# Mutating a nanobody against Peptidase E

The target was Peptidase E from Bacteroidota: MSGFILSLIFCSLMHPVHISSLNIEYNDSRKAFIVSFKMNKEDLESAVQFKYNKIVKILENEDNNEADKWVNSYILDNFALIINDKDKTRNKLKFVSKSTDNESLWFIYEYKFNGKLKSVVVKNRILQDLYMDQVNLLIFTYREIQNAFKLRYNENVAEIDLKKVS

The starting nanobody, numbered sequentially along its chain, was: EVQLVESGGGLVQPGGSLRLSCTASGMDISRYPMGWYRQAPGNQRELAATIGVLGSTGYADSVKGRFTISRDKNTVYLQMNSLKPEDTAVYYCHLLRWGNVLDDGDYWGQGTQVTVSS

The predicted pose of the binder on its target:
């Protein structure tokens, strides 16, 4: 008798819910937005592979930073922070730190900004090239103002008009 | 140059089925998210179905359970079952050339008419 083949089609191990989170919070003493991503590591490895034809493994230590370089490129290709109708994301979004756990990668950036904030537009389509059900949560905090958004494949832009809230 | 060519539209009775195809020339579409949009007379163009690079799918509520998007090599399909008069529209194949989020290329086919006549 040939052995029983356990046909566990991968359904039980897939990500049944695809979620990332993004926190953007203005720090008055630093005159900067702190931009914090939480994303699934395996999904990012897949996204890098499909977009750039690079096979990478995200590791906790810093001994191999090539994966982080490609993840940074992926973020910059799929995220924009537009302040007062000006997109300076590539020039002003500065990497600060990374951390990992078993499932997630945390990437933290700083965006220096000193002046009157009139409007914010956030574009975030991270992992929506892979998963049509990917939801990218956004919490935006500026002093006493906090907004939350769920960014989906065809609704991946959040607009905040601060001129009316003075 | 990227061109998207749809086929498979036509006239069908309510409850019938159609299979739309979209084939690209000038690029390997397997690396990009693809979709089918539709536009009924007097309405804005709306998303009906999407498929990601790994085969993940998404559907508008109005077509969920009746339509199935799939891809094979350089072709994207939309199987439309249990068609209703409300499905009457021009159906457009869409490719989002996923480059820079601020400088993407959207490519659209010419559209194929689907008419569900009572």
């Amino acid at each position: 008798m040939s052995g029983f083949i356990l046909s566990l089609i991968f359904c039980s191990l897939m990500h049944p819910v695809h979620i990332s989170s993004l926190n953007i919070e203005y720090n008055d003493s630093r005159k900067a937005f702190i931009v914090s991503f939480k994303m699934n590591k395996e999904d990012l490895e897949s996204a890098v592979q499909f977009k750039y034809n690079k096979i990478v493994k995200i590791l906790e230590n810093e001994d191999n930073n090539e994966a982080d370089k490609w993840v940074n490129s992926y973020i910059l290709d799929n995220f924009a922070l537009i302040i007062n109708d000006k997109d300076k994301t590539r020039n002003k979004l500065k990497f600060v730190s990374k951390s990992t756990d078993n499932e997630s990668l945390w990437f933290i950036y700083e965006y220096k900004f000193n002046g009157k904030l009139k409007s914010v537009v956030v574009k975030n389509r991270i992992l929506q090239d892979l998963y049509m059900d990917q939801v990218n949560l956004l919490i935006f905090t500026y002093r006493e103002i906090q907004n939350a958004f769920k960014l989906r494949y065809n609704e991946n832009v959040a607009e905040i008009d601060l001129k009316k809230v003075s | 140059e990227v061109q998207l060519v749809e086929s498979g539209g036509g006239l069908v009775q309510p409850g019938g089925s159609l299979r739309l195809s979209c084939t690209a020339s000038g690029m390997d579409i397997s690396r990009y998210p693809m979709g089918w949009y539709r536009q009924a007379p007097g309405n804005q163009r709306e998303l009906a179905a999407t498929i990601g690079v790994l085969g993940s799918t998404g559907y508008a509520d109005s077509v969920k359970g009746r339509f199935t998007i799939s891809r094979d090599k350089n072709t994207v399909y939309l199987q439309m079952n249990s068609l209703k008069p409300e499905d009457t529209a021009v159906y457009y194949c869409h490719l989002l050339r996923w480059g820079n989020v601020l400088d993407d290329g959207d490519y659209w086919g010419q559209g194929t008419q689907v008419t569900v006549s009572s």

All structures and outcomes described here were computed predictions, and none was verified by measurement.

## Candidate 1: V101→Y + L102→I

Introducing V101→Y + L102→I into the binder decreased its predicted affinity relative to the starting design, which served as the first reference. Both positions lay in CDR3. V101 had formed a backbone-to-backbone hydrogen bond with target D77 and nestled among target D77, N78, F79, K123 and R125, while L102 had rested against target A80, D87 and K123.

The variant could not be placed reliably on the target, so its contacts were unknown. Tyrosine may have been too bulky for the space around the valine, but neither mutation was tested alone.

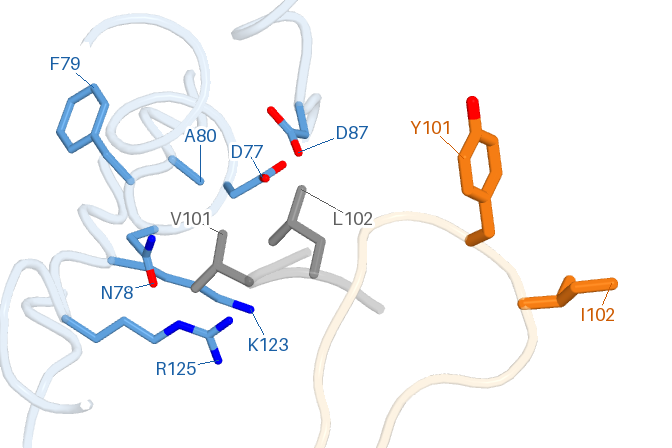
V101→Y + L102→I overlaid on the earlier design's pose near target D77, N78, D87 and K123, with old side chains gray, new ones orange and target residues blue. In every panel, a dashed line is a polar contact in that particular model; the discussion ignores those that don't recur across predictions.

## Candidate 2: V53→P + W98→Y

Against the target, the V53→P + W98→Y variant was predicted to perform far better than the reference. In CDR2, proline kept the valine's contact with target F50 but lost its contact with L130. Its backbone hydrogen bond to target D129 also disappeared.

In CDR3, tyrosine gave up the tryptophan's hydrogen bonds to target K51 and N78 and its contact with Y153. It stayed against target R125, Q128 and D129 and added a hydrogen bond to the Q128 backbone. Elsewhere, binder P33 gained contact with target M132, and binder L96 with target Y153. The smaller ring may have let these residues settle closer, although the gain could not be assigned to either mutation. Both were carried forward in the new reference.

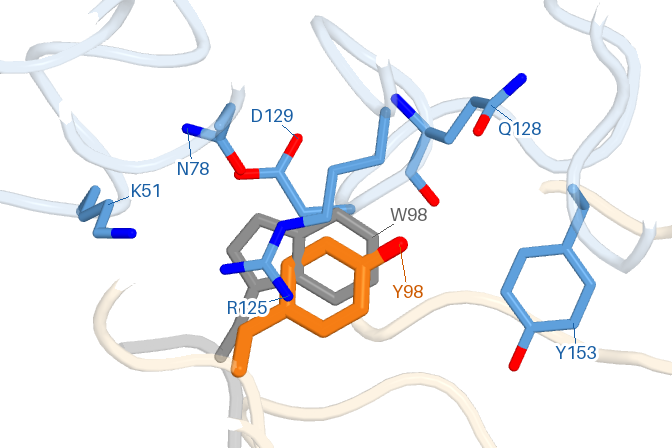
W98→Y among target K51, N78, R125, Q128, D129 and Y153.

## Candidate 3: P53→I + H94→L + Y98→N + L102→I

For P53→I + H94→L + Y98→N + L102→I, predicted affinity went sharply down. The set replaced both newly adopted residues, P53 beside target F50 and Y98 beside target R125, Q128 and D129. It also changed H94, which only grazed target Y153, and L102, which lay against target D87 and K123.

No dependable model of the complex emerged. Losing the aromatic ring at position 98 was one plausible cost among the four changes, and the reference stood.

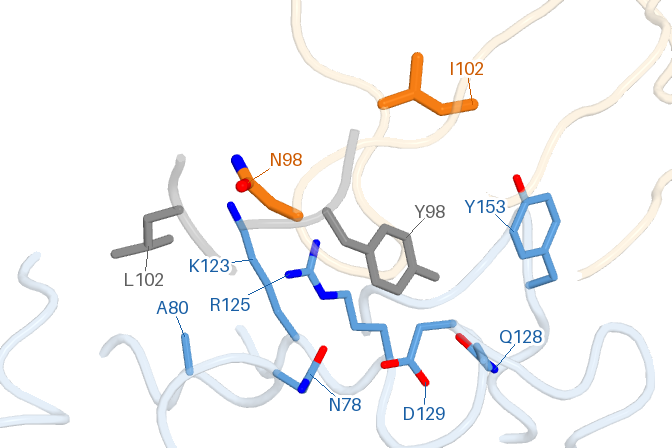
Y98→N + L102→I overlaid on the earlier design's pose, near target A80, K123, R125, Q128 and D129.

## Candidate 4: I51→S + S56→G + T57→Y + Y98→I

With I51→S + S56→G + T57→Y + Y98→I, the binder was expected to bind the target much less readily. CDR2 positions 51 and 57 made only marginal contact before and after. S56, however, had leaned on target Y131 and hydrogen-bonded to the backbone of target M132. Glycine, having no hydroxyl, lost that bond and hardly met the surface.

Isoleucine at position 98 still touched target R125 and D129 but lost both the packing and the hydrogen bond at Q128. Binder P53 gained contact with target D129, while framework residue L47 parted from target N154. The losses at positions 56 and 98 seemed the likeliest causes, and none of the mutations was kept.

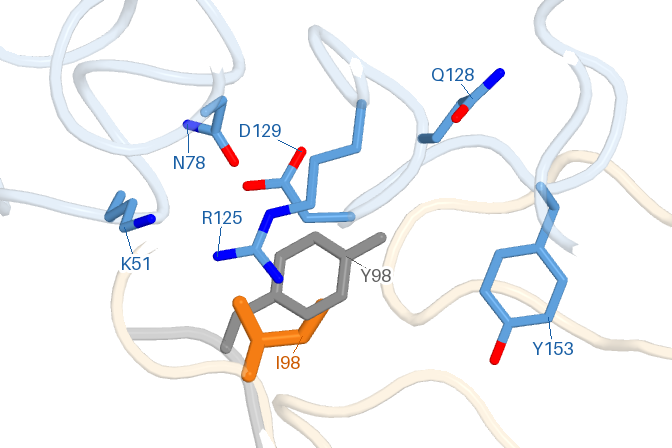
Y98→I with nearby target residues, including R125, Q128 and D129.

## Candidate 5: G52→R + L54→I + S56→H + Y98→F

The G52→R + L54→I + S56→H + Y98→F variant showed much poorer predicted binding. In the reference, G52 had skimmed target L130 and M132, L54 had lain against target F50 and L130, and the hydroxyls of S56 and Y98 had bonded to the target backbone.

The variant's placement was too uncertain to reveal new contacts. Putting arginine and histidine where two small residues had been may have crowded CDR2 against the target. The set was discarded.

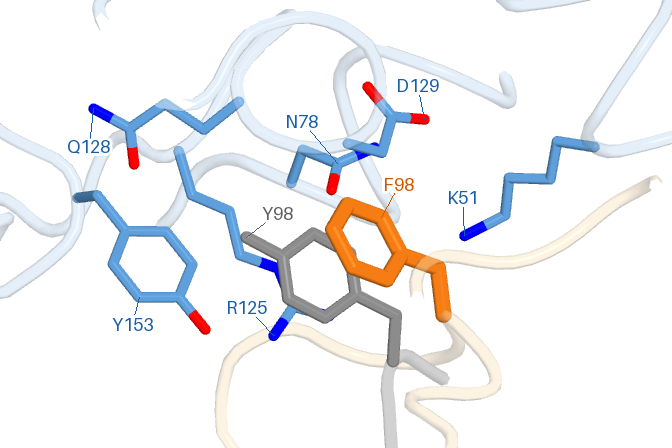
Y98→F in the neighborhood of target N78, R125, Q128 and D129.

## Candidate 6: P33→F + G58→V

Introducing P33→F + G58→V greatly decreased the binder's computed affinity. P33 in CDR1 had fitted against target D129, M132 and Y153, and G58 in CDR2 had just reached M132. Both mutations added bulk near the same methionine, so a lack of room was a reasonable guess, though no trustworthy pose was available to support it. The reference was unchanged.

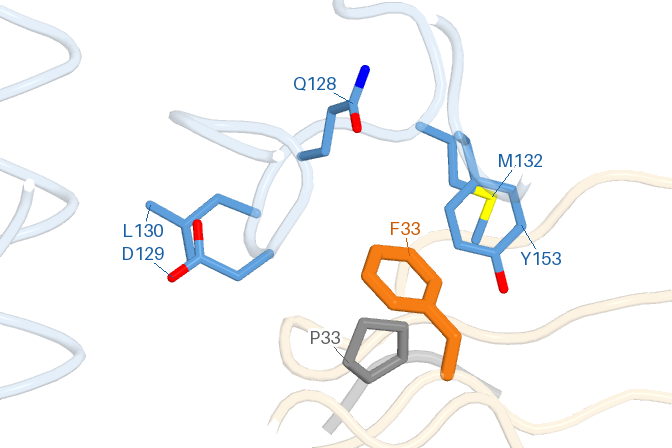
P33→F beside target Q128, D129, L130, M132 and Y153.

## Candidate 7: R31→G + G52→N + D104→E + D106→E

The R31→G + G52→N + D104→E + D106→E variant was predicted to perform far worse than the reference. R31 in CDR1 had rested on target F50 and hydrogen-bonded to its backbone, and D104 in CDR3 had formed a salt bridge with target R125. G52 had made only glancing contact, and D106 none that persisted.

Glycine removed the side chain that engaged F50, while glutamate preserved the charge at position 104 but lengthened its reach. Either could have mattered, as could filling position 52. The complex was too poorly defined to decide, and the mutations were dropped.

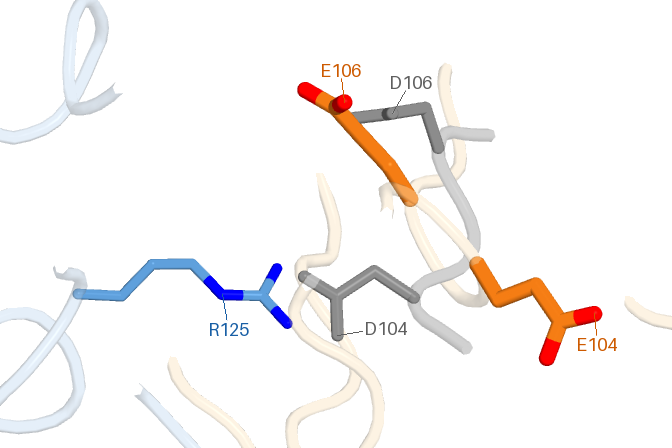
D104→E + D106→E shown with target R125.

## Candidate 8: L54→R + G99→K + L102→Y + G105→R

For L54→R + G99→K + L102→Y + G105→R, predicted affinity went up. R54 preserved the leucine's contacts with target F50 and L130, as the long hydrocarbon stem of an arginine can. K99 kept a backbone hydrogen bond to target K51 but lost the one to R125. Position 105 still had no lasting contact, and binder P33 lost touch with target D129.

Y102 gave up the leucine's contact with target K123, stayed against D87 and added a hydrogen bond to it. Pairing a hydroxyl with that carboxylate was a plausible source of the gain, although this candidate did not isolate it. All four mutations entered the new reference.

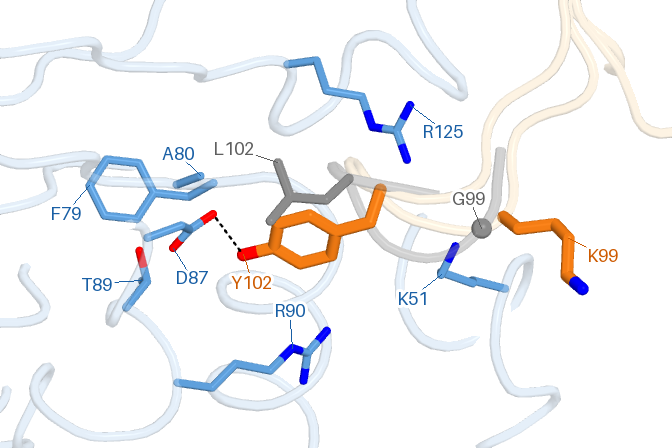
L102→Y + G99→K with target K51, D87, R90 and R125 among the surrounding residues.

## Candidate 9: P33→T + Y102→F

Carrying P33→T + Y102→F, the binder was expected to bind much less readily. Threonine replaced the rigid proline ring that had met target M132 and Y153, and phenylalanine lacked the hydroxyl that had bonded to target D87. Both changes could have been costly, but the variant had no reliable bound structure, and their effects could not be separated. Neither was retained.

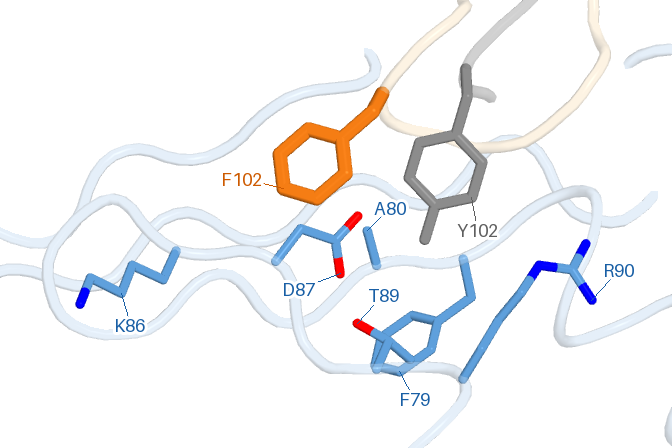
Y102→F near target F79, A80, K86, D87, T89 and R90.

## Candidate 10: R54→A

The R54→A variant showed poorer predicted binding. Arginine had covered target F50 and L130, whereas alanine only brushed L130. Binder P33 regained its contact with target D129, but this did not compensate. Since both leucine and arginine had reached the two hydrophobic residues, position 54 probably needed enough side chain to span them. R54 stayed in the reference.

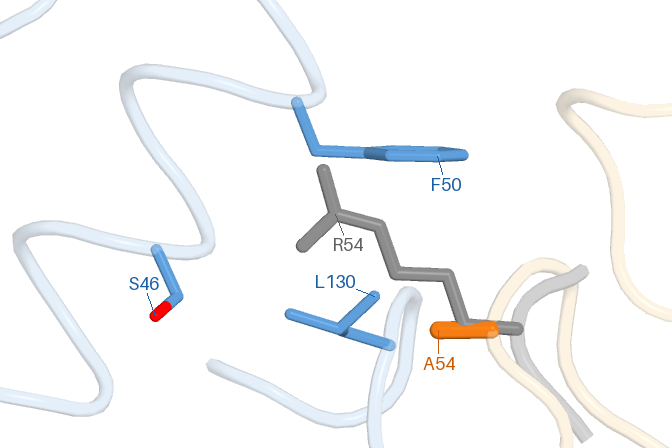
R54→A beside target S46, F50 and L130.

## Candidate 11: L96→N

Introducing L96→N increased the binder's predicted affinity. This CDR3 position traded the leucine's packing against target Y153 for a hydrogen bond to target R125. Asparagine is close to leucine in size, but its amide oxygen can accept a hydrogen bond from arginine.

Neighboring contacts changed too. Binder Y98 now lay against target N78 and hydrogen-bonded to both N78 and the D77 backbone, while binder V101 lost contact with target R125. The gain belonged to this one mutation, perhaps through both its own bond and the local rearrangement. The variant became the reference.

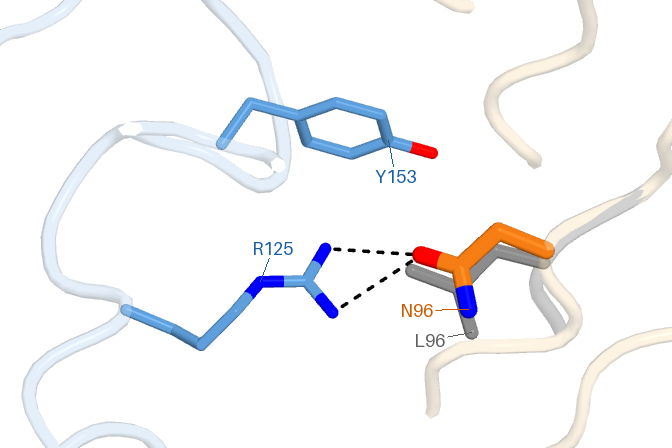
L96→N with target R125 and Y153.

## Candidate 12: Y98→R

Against the target, the Y98→R variant was modelled as performing far worse than the reference. Arginine lost the tyrosine's interactions with target D77, N78 and D129. It still touched target R125, but that brought two positive charges close together.

Binder N96 also lost its bond to R125, and binder V101 its packing against target D77, although the backbone of binder N100 gained a bond to R125. Charge repulsion and the missing ring probably both contributed. Y98 was kept.

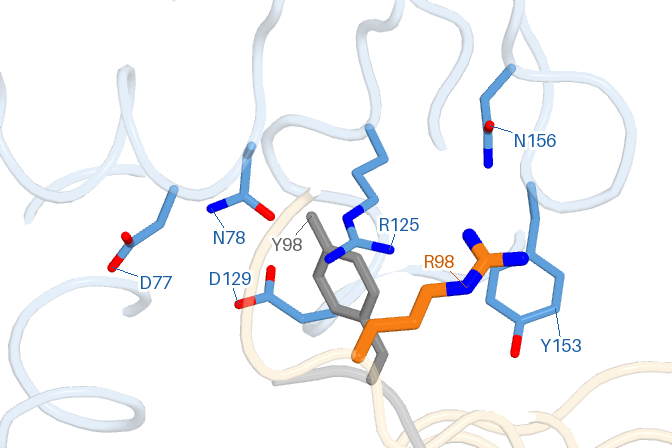
Y98→R among target D77, N78, R125, D129, Y153 and N156.

## Candidate 13: Y98→F

For Y98→F, predicted affinity stayed about level. Phenylalanine kept the ring against target N78 and R125, while losing the contact with D129 and the hydrogen bonds to D77 and N78. This suggested that the ring supplied most of the position's value. A hydrogen bond can add little when its partners would otherwise bond equally well to water.

The result also hinted that the CDR2 mutations had caused the decline in candidate 5, though that comparison involved an earlier reference. The current reference remained in place.

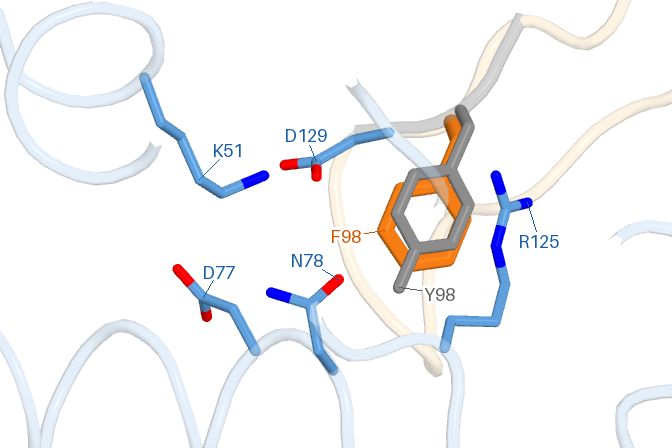
Y98→F alongside target K51, D77, N78, R125 and D129.

## Candidate 14: G52→A + N96→L

With G52→A + N96→L, the binder was predicted to bind far less readily. Restoring leucine exchanged the hydrogen bond to target R125 for the old contact with Y153. Binder Y98 lost its bonds to target D77 and N78 and returned to Q128, and binder V101 again touched target R125.

In CDR2, A52 pressed against target M132, while binder R54 lost contact with target L130. Undoing candidate 11 probably explained part of the drop, and the added methyl group may have displaced CDR2 as well. Position 52 was never changed alone, so its role remained an inference. Both mutations were dropped.

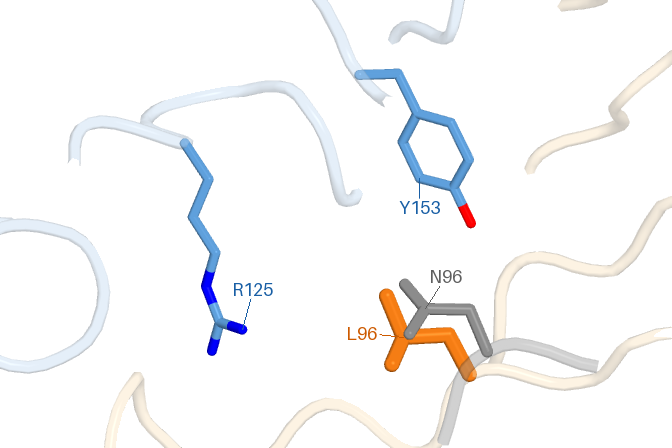
N96→L with target R125 and Y153.

## Candidate 15: Y102→L

The Y102→L variant showed much poorer computed binding. Tyrosine had hydrogen-bonded to target D87 and lain against D87 and R90, whereas leucine kept only the packing at D87. Binder N96 also lost its bond to target R125, and binder Y98 its bond to the target D77 backbone. New contacts from binder P33 to target D129 and from binder P53 to target L130 did not offset these losses.

This single reversal supported a role for Y102 in the gain of candidate 8 and suggested that it helped hold CDR3 in position. Tyrosine was retained.

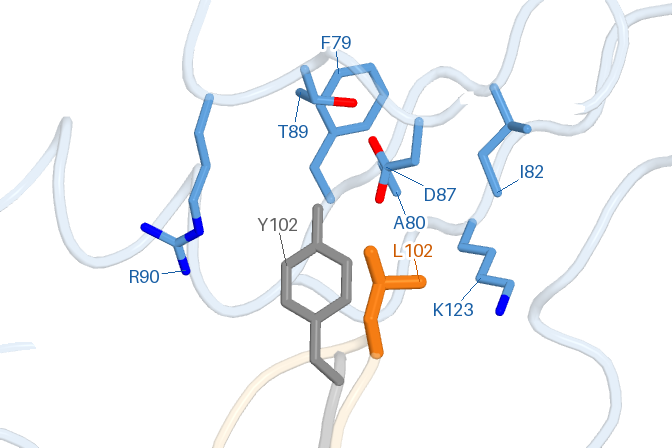
Y102→L near target residues including A80, D87, R90 and K123.

## Candidate 16: R31→V

Introducing R31→V decreased the binder's predicted affinity. Valine still touched target F50 but could not donate the arginine's hydrogen bond to its backbone, which probably accounted for some of the decline. Binder Y98 also lost its packing against target N78 and D129, a change that the contacts at position 31 did not explain. R31 was kept.

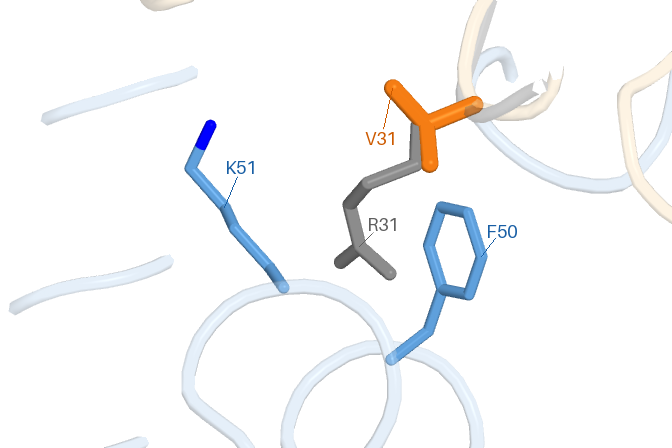
R31→V beside target F50 and K51.

## The resulting design and the target's preferences

The best design was candidate 11, which carried V53→P + L54→R + L96→N + W98→Y + G99→K + L102→Y + G105→R. It was predicted to bind far better than the starting nanobody, and its interface was modelled with confidence.

Its sequence was: EVQLVESGGGLVQPGGSLRLSCTASGMDISRYPMGWYRQAPGNQRELAATIGPRGSTGYADSVKGRFTISRDKNTVYLQMNSLKPEDTAVYYCHLNRYKNVYDDRDYWGQGTQVTVSS

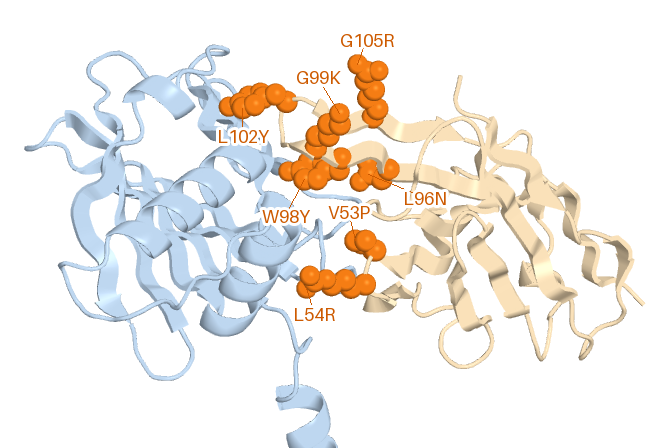
The whole final complex, with the target pale blue, the binder pale orange and the side chains that differ from the start as orange spheres.

In CDR3, the predictions favored a single aromatic ring at position 98 against target N78 and R125, with tyrosine and phenylalanine about equal. They also favored polar partners for target R125, supplied by the amide of binder N96 and the carboxylate of binder D104, and a tyrosine at position 102 reaching target D87 and R90. Binder K99 and V101 added backbone hydrogen bonds to target K51 and D77, respectively.

In CDR1 and CDR2, the predictions favored a long hydrogen-bond donor at position 31 for the target F50 backbone, and a side chain at position 54 large enough to cover target F50 and L130. Binder P53 also met F50, while the compact P33, T50 and S56 fitted the target surface formed by Y131, M132 and Y153.

The clearest changes to avoid were arginine at position 98, leucine at 96 or 102, alanine at 54 and valine at 31. Replacing binder P33, G52 or S56 also appeared unfavorable in the predictions, although that evidence came only from combined mutations.